# Fitting a nanobody to a HIT domain-containing protein

How does a binder cover a greasy patch that is hemmed in by charges? That is the problem posed by this site on a HIT domain-containing protein from Nymphalinae. Phenylalanine, methionine and valine side chains lie among glutamates, lysines and loop backbone, all polar groups that generally need new partners when their water is displaced.

The target sequence is: MSEGRLGKKLSNIFVHKPAFIYEDDKCMVFEEEFNPQAPIHFLVVPKRMKLNLLAASGDDKILLGHLIQVARRIAEDKGLEKDGFHVMVDEDFKTSRLKCLHVFGRALQHMIWPVGPGSRL

The starting nanobody is: DVQLVESGGGLVQPGGSLRLSCAASESISSTKYMAWYRQGPGEQRELVAVIANSGSTLYADSVKGRFTISRDNAKNMVYLLMSNLRPEDTAVYYCNRLLREPWGQGTQVTVSS

Predicted starting complex, target first:
Amino acid sequence: MSEGRLGKKLSNIFVHKPAFIYEDDKCMVFEEEFNPQAPIHFLVVPKRMKLNLLAASGDDKILLGHLIQVARRIAEDKGLEKDGFHVMVDEDFKTSRLKCLHVFGRALQHMIWPVGPGSRL
Amino acid sequence: DVQLVESGGGLVQPGGSLRLSCAASESISSTKYMAWYRQGPGEQRELVAVIANSGSTLYADSVKGRFTISRDNAKNMVYLLMSNLRPEDTAVYYCNRLLREPWGQGTQVTVSS
């Protein structure tokens, strides 16, 4: 019996802003509240903080793929499927361990895209 | 800059309880998420619990049902009530605004028989 899904959905309906965007056994997703850098800015935060970007194990790669998949799904739920979004890797430089993914939406609506002969590498 | 000061740690026997406190130097009433993290010997910090301004909570699976996070915005306080403590809960515990600098110095919790 999965009553919790209905209860969680009803709880979100009664709250003007949902308290948490998403949660599963591997990660949690929060809105950036302190210093948003885009009209849509959210964080995908792994529950385990041992993912090393330079020496990723197979399990680390699976976790990273899951985080990106969650980011993509939440972006779709926020209506970014046609506008696009950016994912920024926020890592601890000294250890190369992932802190979280930042996802930005609608930040690029007025940004000049690199185009023309010299803008590619 | 919001400074966060953790307290309430100590030595406790398995099965015991502790209540950790976190005092913020500025108002946290507009801070949507407050969290507790912990760092065991030789380990990285890991998320323990999150409480939203709405009062909604999330817990790591390892502490679910044993730990309770709460916040009192009027007093600029965040709490972690830890029950049925196990040796695996031994760590320095940190209060934080969800991965934001600065981090406090933490409070040591040691669970041993």

All the structures and binding effects that follow are computed, and none has been measured. Residues are numbered sequentially along each chain, without an antibody numbering scheme. Replacements are always in the binder, and target residues are identified as such. Each candidate is compared with the parent sequence, meaning the best design so far.

## CDR1 and CDR2 around target F20 and F30

Is A52P/S54N a favourable change for binding? No, it is predicted to be unfavourable. In the parent sequence, CDR2 residue A52 rests against target A19 and F20, while S54 only grazes target A19. The candidate has no dependable modelled position on the target. Proline may strain the loop, but its effect cannot be separated from that of S54N.

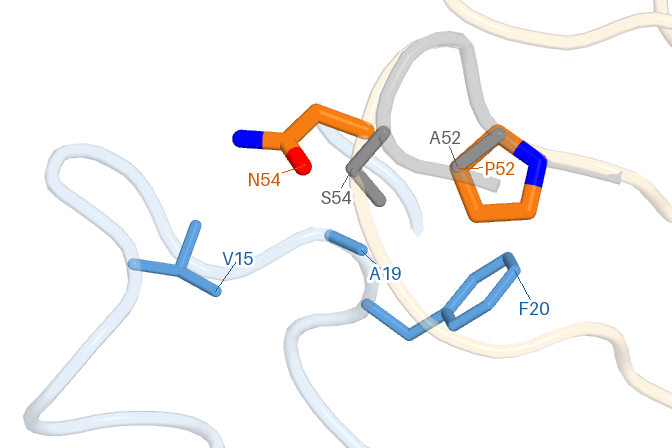
A52P/S54N is overlaid on the parent pose near target V15, A19 and F20, with old side chains gray, new ones orange and target residues blue. Dashes in these pictures mark polar contacts in a single prediction; the text counts only contacts that most of the models share.

Does Y33N/V50F/S56I gain or lose affinity? It loses predicted affinity. Y33 in CDR1 and both CDR2 residues originally touch target F20, with Y33 and V50 also covering target F30. Removing one ring while adding bulk nearby could spoil this fit, although no reliable complex emerges to show how.

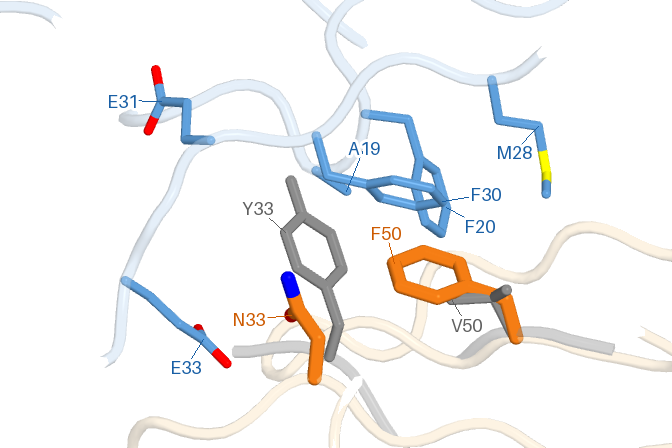
Y33N and V50F are overlaid on the parent pose beside target A19, F20, M28 and F30.

How does Y33R/L58F alter the interaction? The computed interaction is diminished, and the binder's placement becomes uncertain. Y33 normally hydrogen-bonds to the backbone of target A19, while L58 in CDR2 lies against target F20, E23 and M28. Arginine would bring a charge into largely nonpolar surroundings, but either replacement could be responsible.

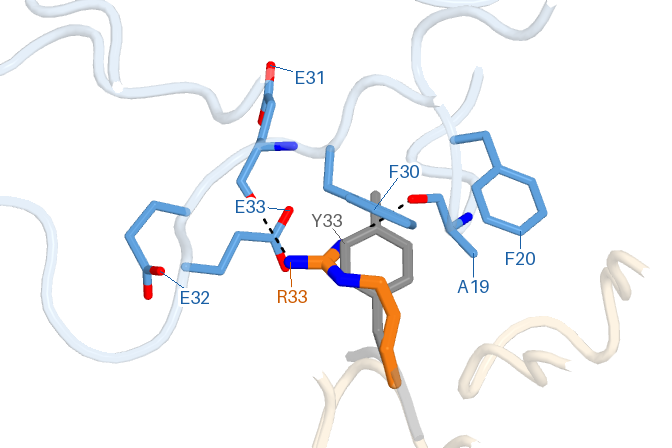
Y33R is shown with target A19, F20, F30 and E31 to E33.

If the binder carried Y33N/L58G/R100E, would binding get stronger? No, it is expected to weaken. The candidate lacks a trustworthy pose, so we must reason from what it removes. Two side chains that cover target F20 shrink, and R100 in CDR3, which forms a salt bridge with target E32, becomes an acid that could repel it.

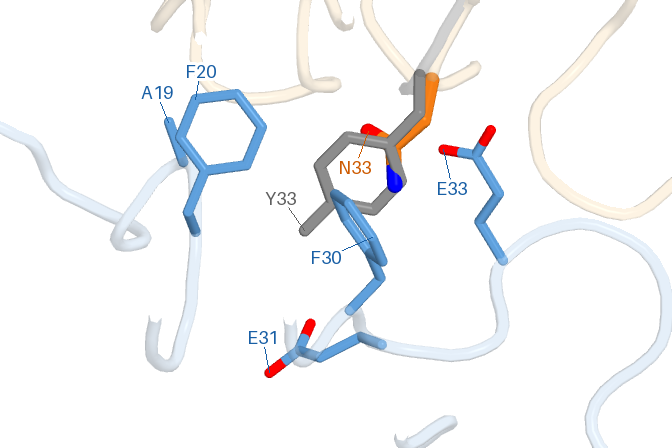
Y33N is overlaid on the parent pose among target A19, F20, F30, E31 and E33.

## The flanks of CDR2 and the target's glutamate stretch

Would you call I51P/S54A/R100W favourable? The prediction is unfavourable, with no settled docking arrangement. I51 and S54 only brush target F20 and A19, respectively, but proline removes a backbone hydrogen-bond donor and might distort CDR2. Tryptophan also cannot reproduce the salt bridge from R100 to target E32.

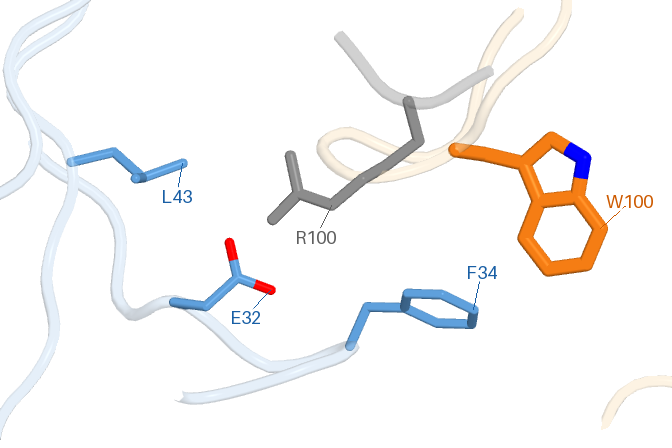
R100W is overlaid on the parent pose near target E32, F34 and L43.

Is affinity gained or lost with K32N/L58I/R97I? Neither: predicted affinity is about conserved, and the parent sequence stays. N32 gives up lysine's salt bridge to target E31, but hydrogen-bonds to target E33 and touches target F34. I58 keeps leucine's partners, and I97 drops a marginal contact with target F34. Framework Q44 gains a hydrogen bond to the backbone of target K50, so gains and losses may cancel.

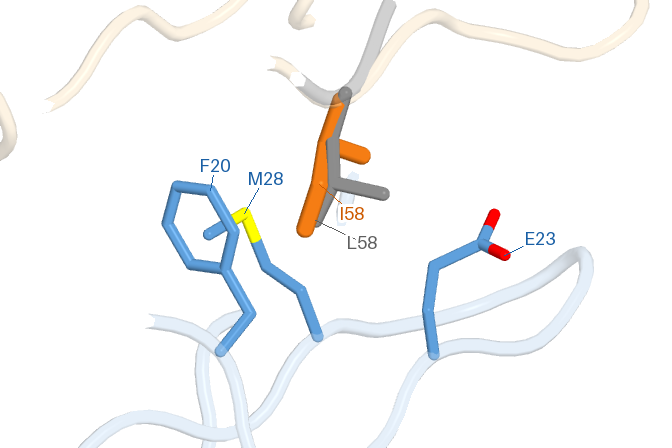
L58I is shown against target F20, E23 and M28.

What does I51N/T57V do to the interaction? It diminishes it in the model, leaving no reliable pose. Both original residues merely skim target F20, so direct contacts do not explain the result. Perhaps these positions help CDR2 hold its shape.

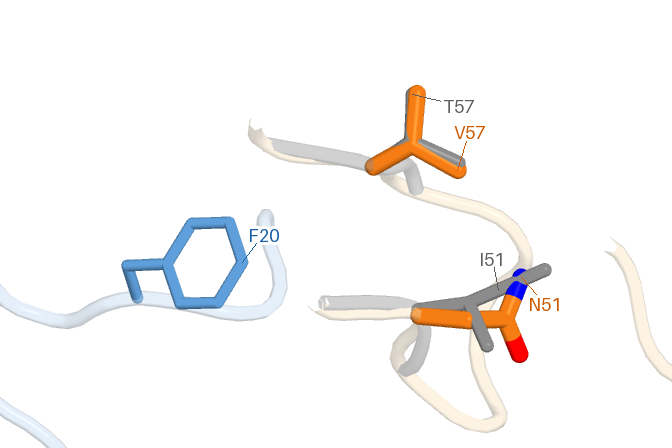
I51N and T57V are shown beside target F20.

Would S54E/G55R/L58W strengthen binding? Yes, predicted binding gets stronger, and this candidate becomes the parent sequence. W58 retains leucine's contacts with target F20, E23 and M28, reaches target K47, and hydrogen-bonds to target E23. An indole seems suited to this boundary, offering a broad nonpolar face and an NH donor. R55 makes a backbone hydrogen bond to target H16 where glycine had no steady contact, while E54 finds no lasting partner.

The surroundings adjust too. Framework E46 forms a salt bridge with target R48, and S56 touches target A19 and bonds to the backbone of target K17. Meanwhile, Y33 and V50 leave target F20, and L47 leaves target M28.

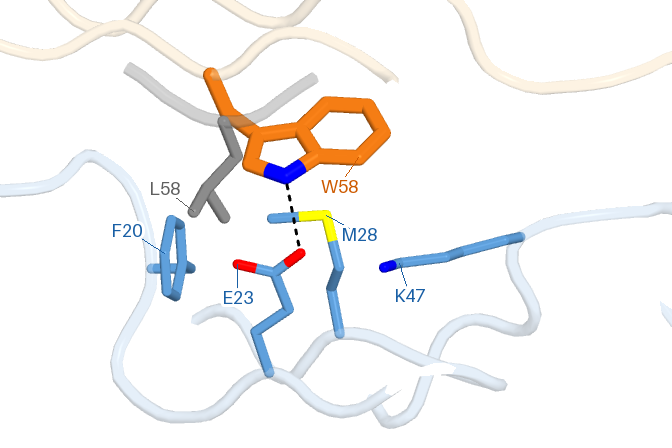
L58W is shown with target F20, E23, M28 and K47.

Is the reversal W58L favourable on its own? No, it is computed to be unfavourable, and the pose becomes unreliable. Leucine cannot donate a side-chain hydrogen bond to target E23 and has less reach toward target K47. This isolates tryptophan as important in the present background, without telling us what E54 or R55 contributes. W58 stays.

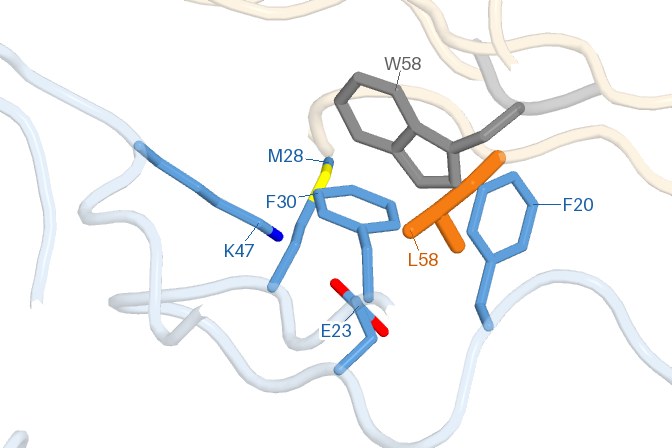
W58L is shown among target F20, E23, M28, F30 and K47.

## CDR3 near target V45 and CDR2 near target A19

Does A52G/R55T/L99Y raise or lower affinity? Neither, since modelled affinity is roughly unchanged, and the replacements are not kept. G52 loses a faint contact with target A19, and T55 loses the bond to target H16. In the parent sequence, L99 sits against target V45, M49, K99 and C100, with a backbone hydrogen bond to target K99. Tyrosine instead touches target L43 and hydrogen-bonds to target E32, which may offset the losses.

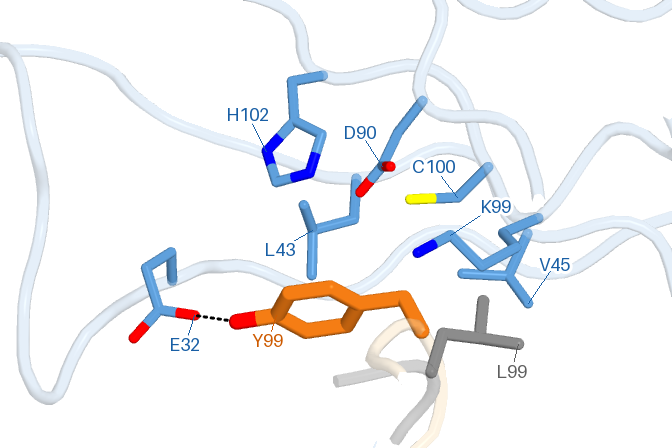
L99Y is shown with target E32, L43, V45, K99 and C100.

How does S56I change the interaction? The predicted interaction is diminished. Serine touches target A19 and hydrogen-bonds to the backbone of target K17, whereas isoleucine lies against target P18 and A19 without that bond. W58 also loses its hydrogen bond to target E23. Extra nonpolar contact apparently fails to repay these polar losses.

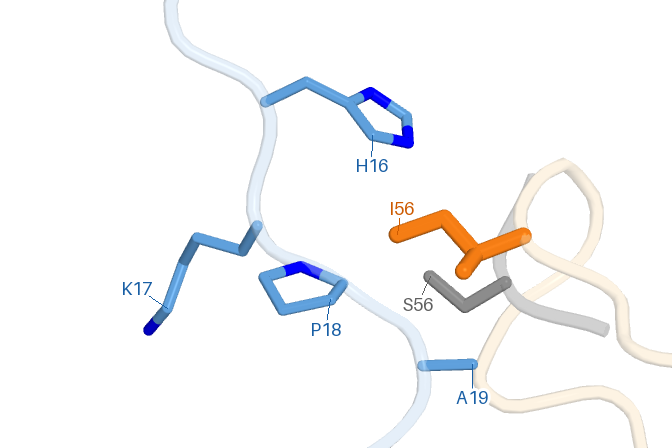
S56I is shown beside target H16, K17, P18 and A19.

With V50M, would the binder hold more tightly? No, its hold is predicted to weaken. V50 sits against target F30, and the methionine candidate cannot be placed with confidence. A compact, branched side chain probably fits this space better than a long, flexible one.

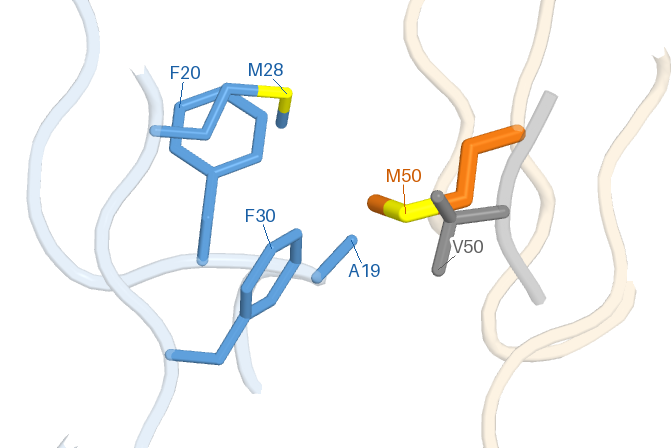
V50M is shown with target A19, F20, M28 and F30.

Can we count L99V as favourable? Yes, it is favourable in the prediction and is carried forward. Valine keeps target V45 and C100 as neighbours, although leucine's contacts with target M49 and K99, including the backbone hydrogen bond, are absent from this model. The contacts alone do not explain the gain. A shorter, beta-branched side chain may fit with less strain or steady CDR3.

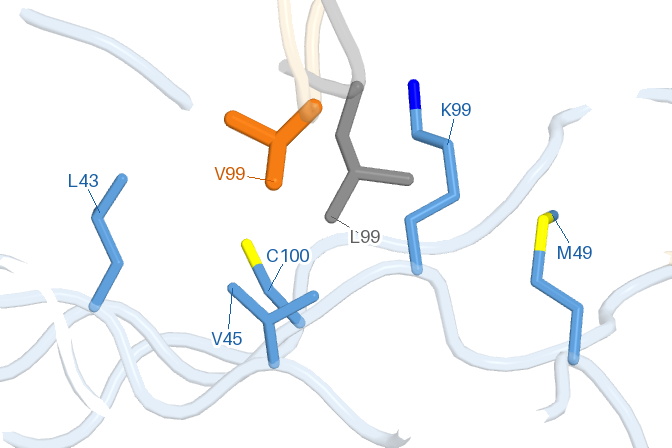
L99V is shown among target L43, V45, M49, K99 and C100.

Does S56Q/L98M gain affinity or lose it? It loses a great deal of predicted affinity. In the current parent sequence S56 rests on target A19, whereas glutamine lies against target K17 and bonds to its backbone. M98 touches target F30 just as leucine does. So large a loss is not evident from these contacts. The flexibility of the new side chains may be costly, but neither can be blamed alone.

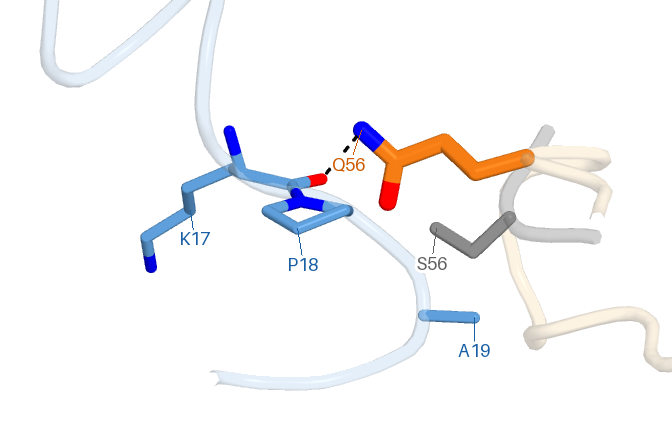
S56Q is shown beside target K17, P18 and A19.

## CDR1 and its neighbours from target A19 to F34

What effect does Y33Q/A52S have on the interaction? The computed interaction is enhanced, and both replacements enter the parent sequence. Q33 keeps contact with target F30 but gives up tyrosine's packing and hydrogen bond at target A19. S52 now touches that alanine and bonds to its backbone, where A52 only grazed it. Serine seems to take over part of tyrosine's job, which may be why this pair fares better than the earlier candidates lacking Y33, though those carry other replacements too.

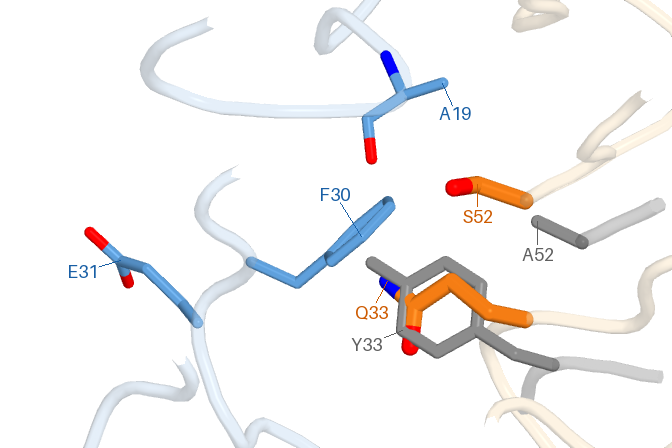
Y33Q and A52S are shown with target A19, F30 and E31.

If we introduce T31L/R97V/E101I, does binding get stronger? Yes, it is predicted to, and all three are carried forward. L31 and V97 both settle against target F34, where their predecessors have no steady contact, and R100 joins them. Covering this ring with aliphatic groups is a plausible source of the gain.

I101 has no stable target partner. It gives up glutamate's salt bridge with target K99 and its packing and hydrogen bond at target F93, but also removes a negative charge close to target D92. Elsewhere, Q33 moves from target F30 to touch target E33 and bond to the backbone of target E31. V99 loses a backbone hydrogen bond to target K99 that has reappeared in the parent model. No single replacement can take the credit.

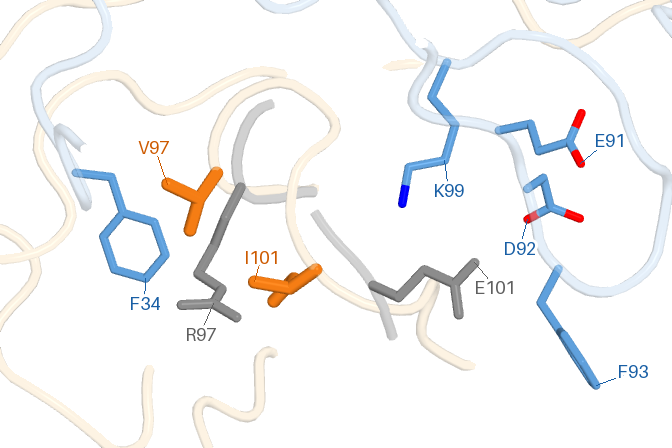
R97V and E101I are shown with target F34, D92, F93 and K99.

Is K32G/V50T/S56R a favourable change? No, it is predicted to be strongly unfavourable and is not kept. G32 loses lysine's contact with target E33, and T50 still meets target F30 but brings a hydroxyl to a nonpolar contact. R56 spreads over target K17, P18 and A19, bonding to the backbone of the proline instead of the lysine. The binder shifts, separating Q33 from target E31 and E33, and L47 from target K47. Arginine's bulk may drive that movement, though any of the three could contribute.

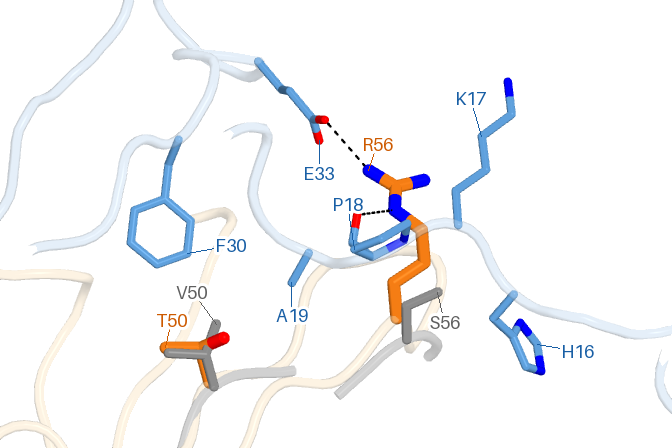
V50T and S56R are shown with target K17, P18, A19, F30 and E33.

## The whole interface

The best design combines T31L/Y33Q/A52S/S54E/G55R/L58W/R97V/L99V/E101I. It is predicted to bind far better than the starting nanobody, and its interface is modelled with confidence.

Its sequence is: DVQLVESGGGLVQPGGSLRLSCAASESISSLKQMAWYRQGPGEQRELVAVISNERSTWYADSVKGRFTISRDNAKNMVYLLMSNLRPEDTAVYYCNVLVRIPWGQGTQVTVSS

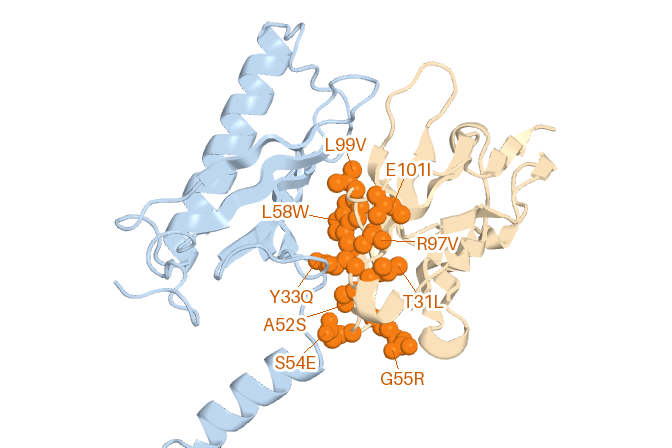
The final complex is shown with the target pale blue, the binder pale orange and the side chains that differ from the start as orange spheres.

What, then, does this target want from a binder? The clearest lessons come from single replacements. The predictions favour tryptophan at binder position 58, covering target F20 and M28 while bonding to target E23. They favour compact valines at position 50, against target F30, and at position 99, beside target C100. At position 56 they prefer a small serine that can bond to the target's loop backbone.

Grouped replacements more tentatively support Q33 paired with S52, and aliphatic residues at binder positions 31 and 97 around target F34. The favoured design also retains L98 on target F30 and R100 opposite target E32, while framework residues 44 to 47 run along target K47 to K50, adding backbone hydrogen bonds and a salt bridge.

The predictions argue against enlarging binder positions 50 or 56 and against returning position 58 to leucine. With less certainty, they also discourage proline in CDR2 and removing the positive charge at position 100. Overall, they favour nonpolar side chains sized to each patch, bordered by polar groups that meet the target's backbone and charges.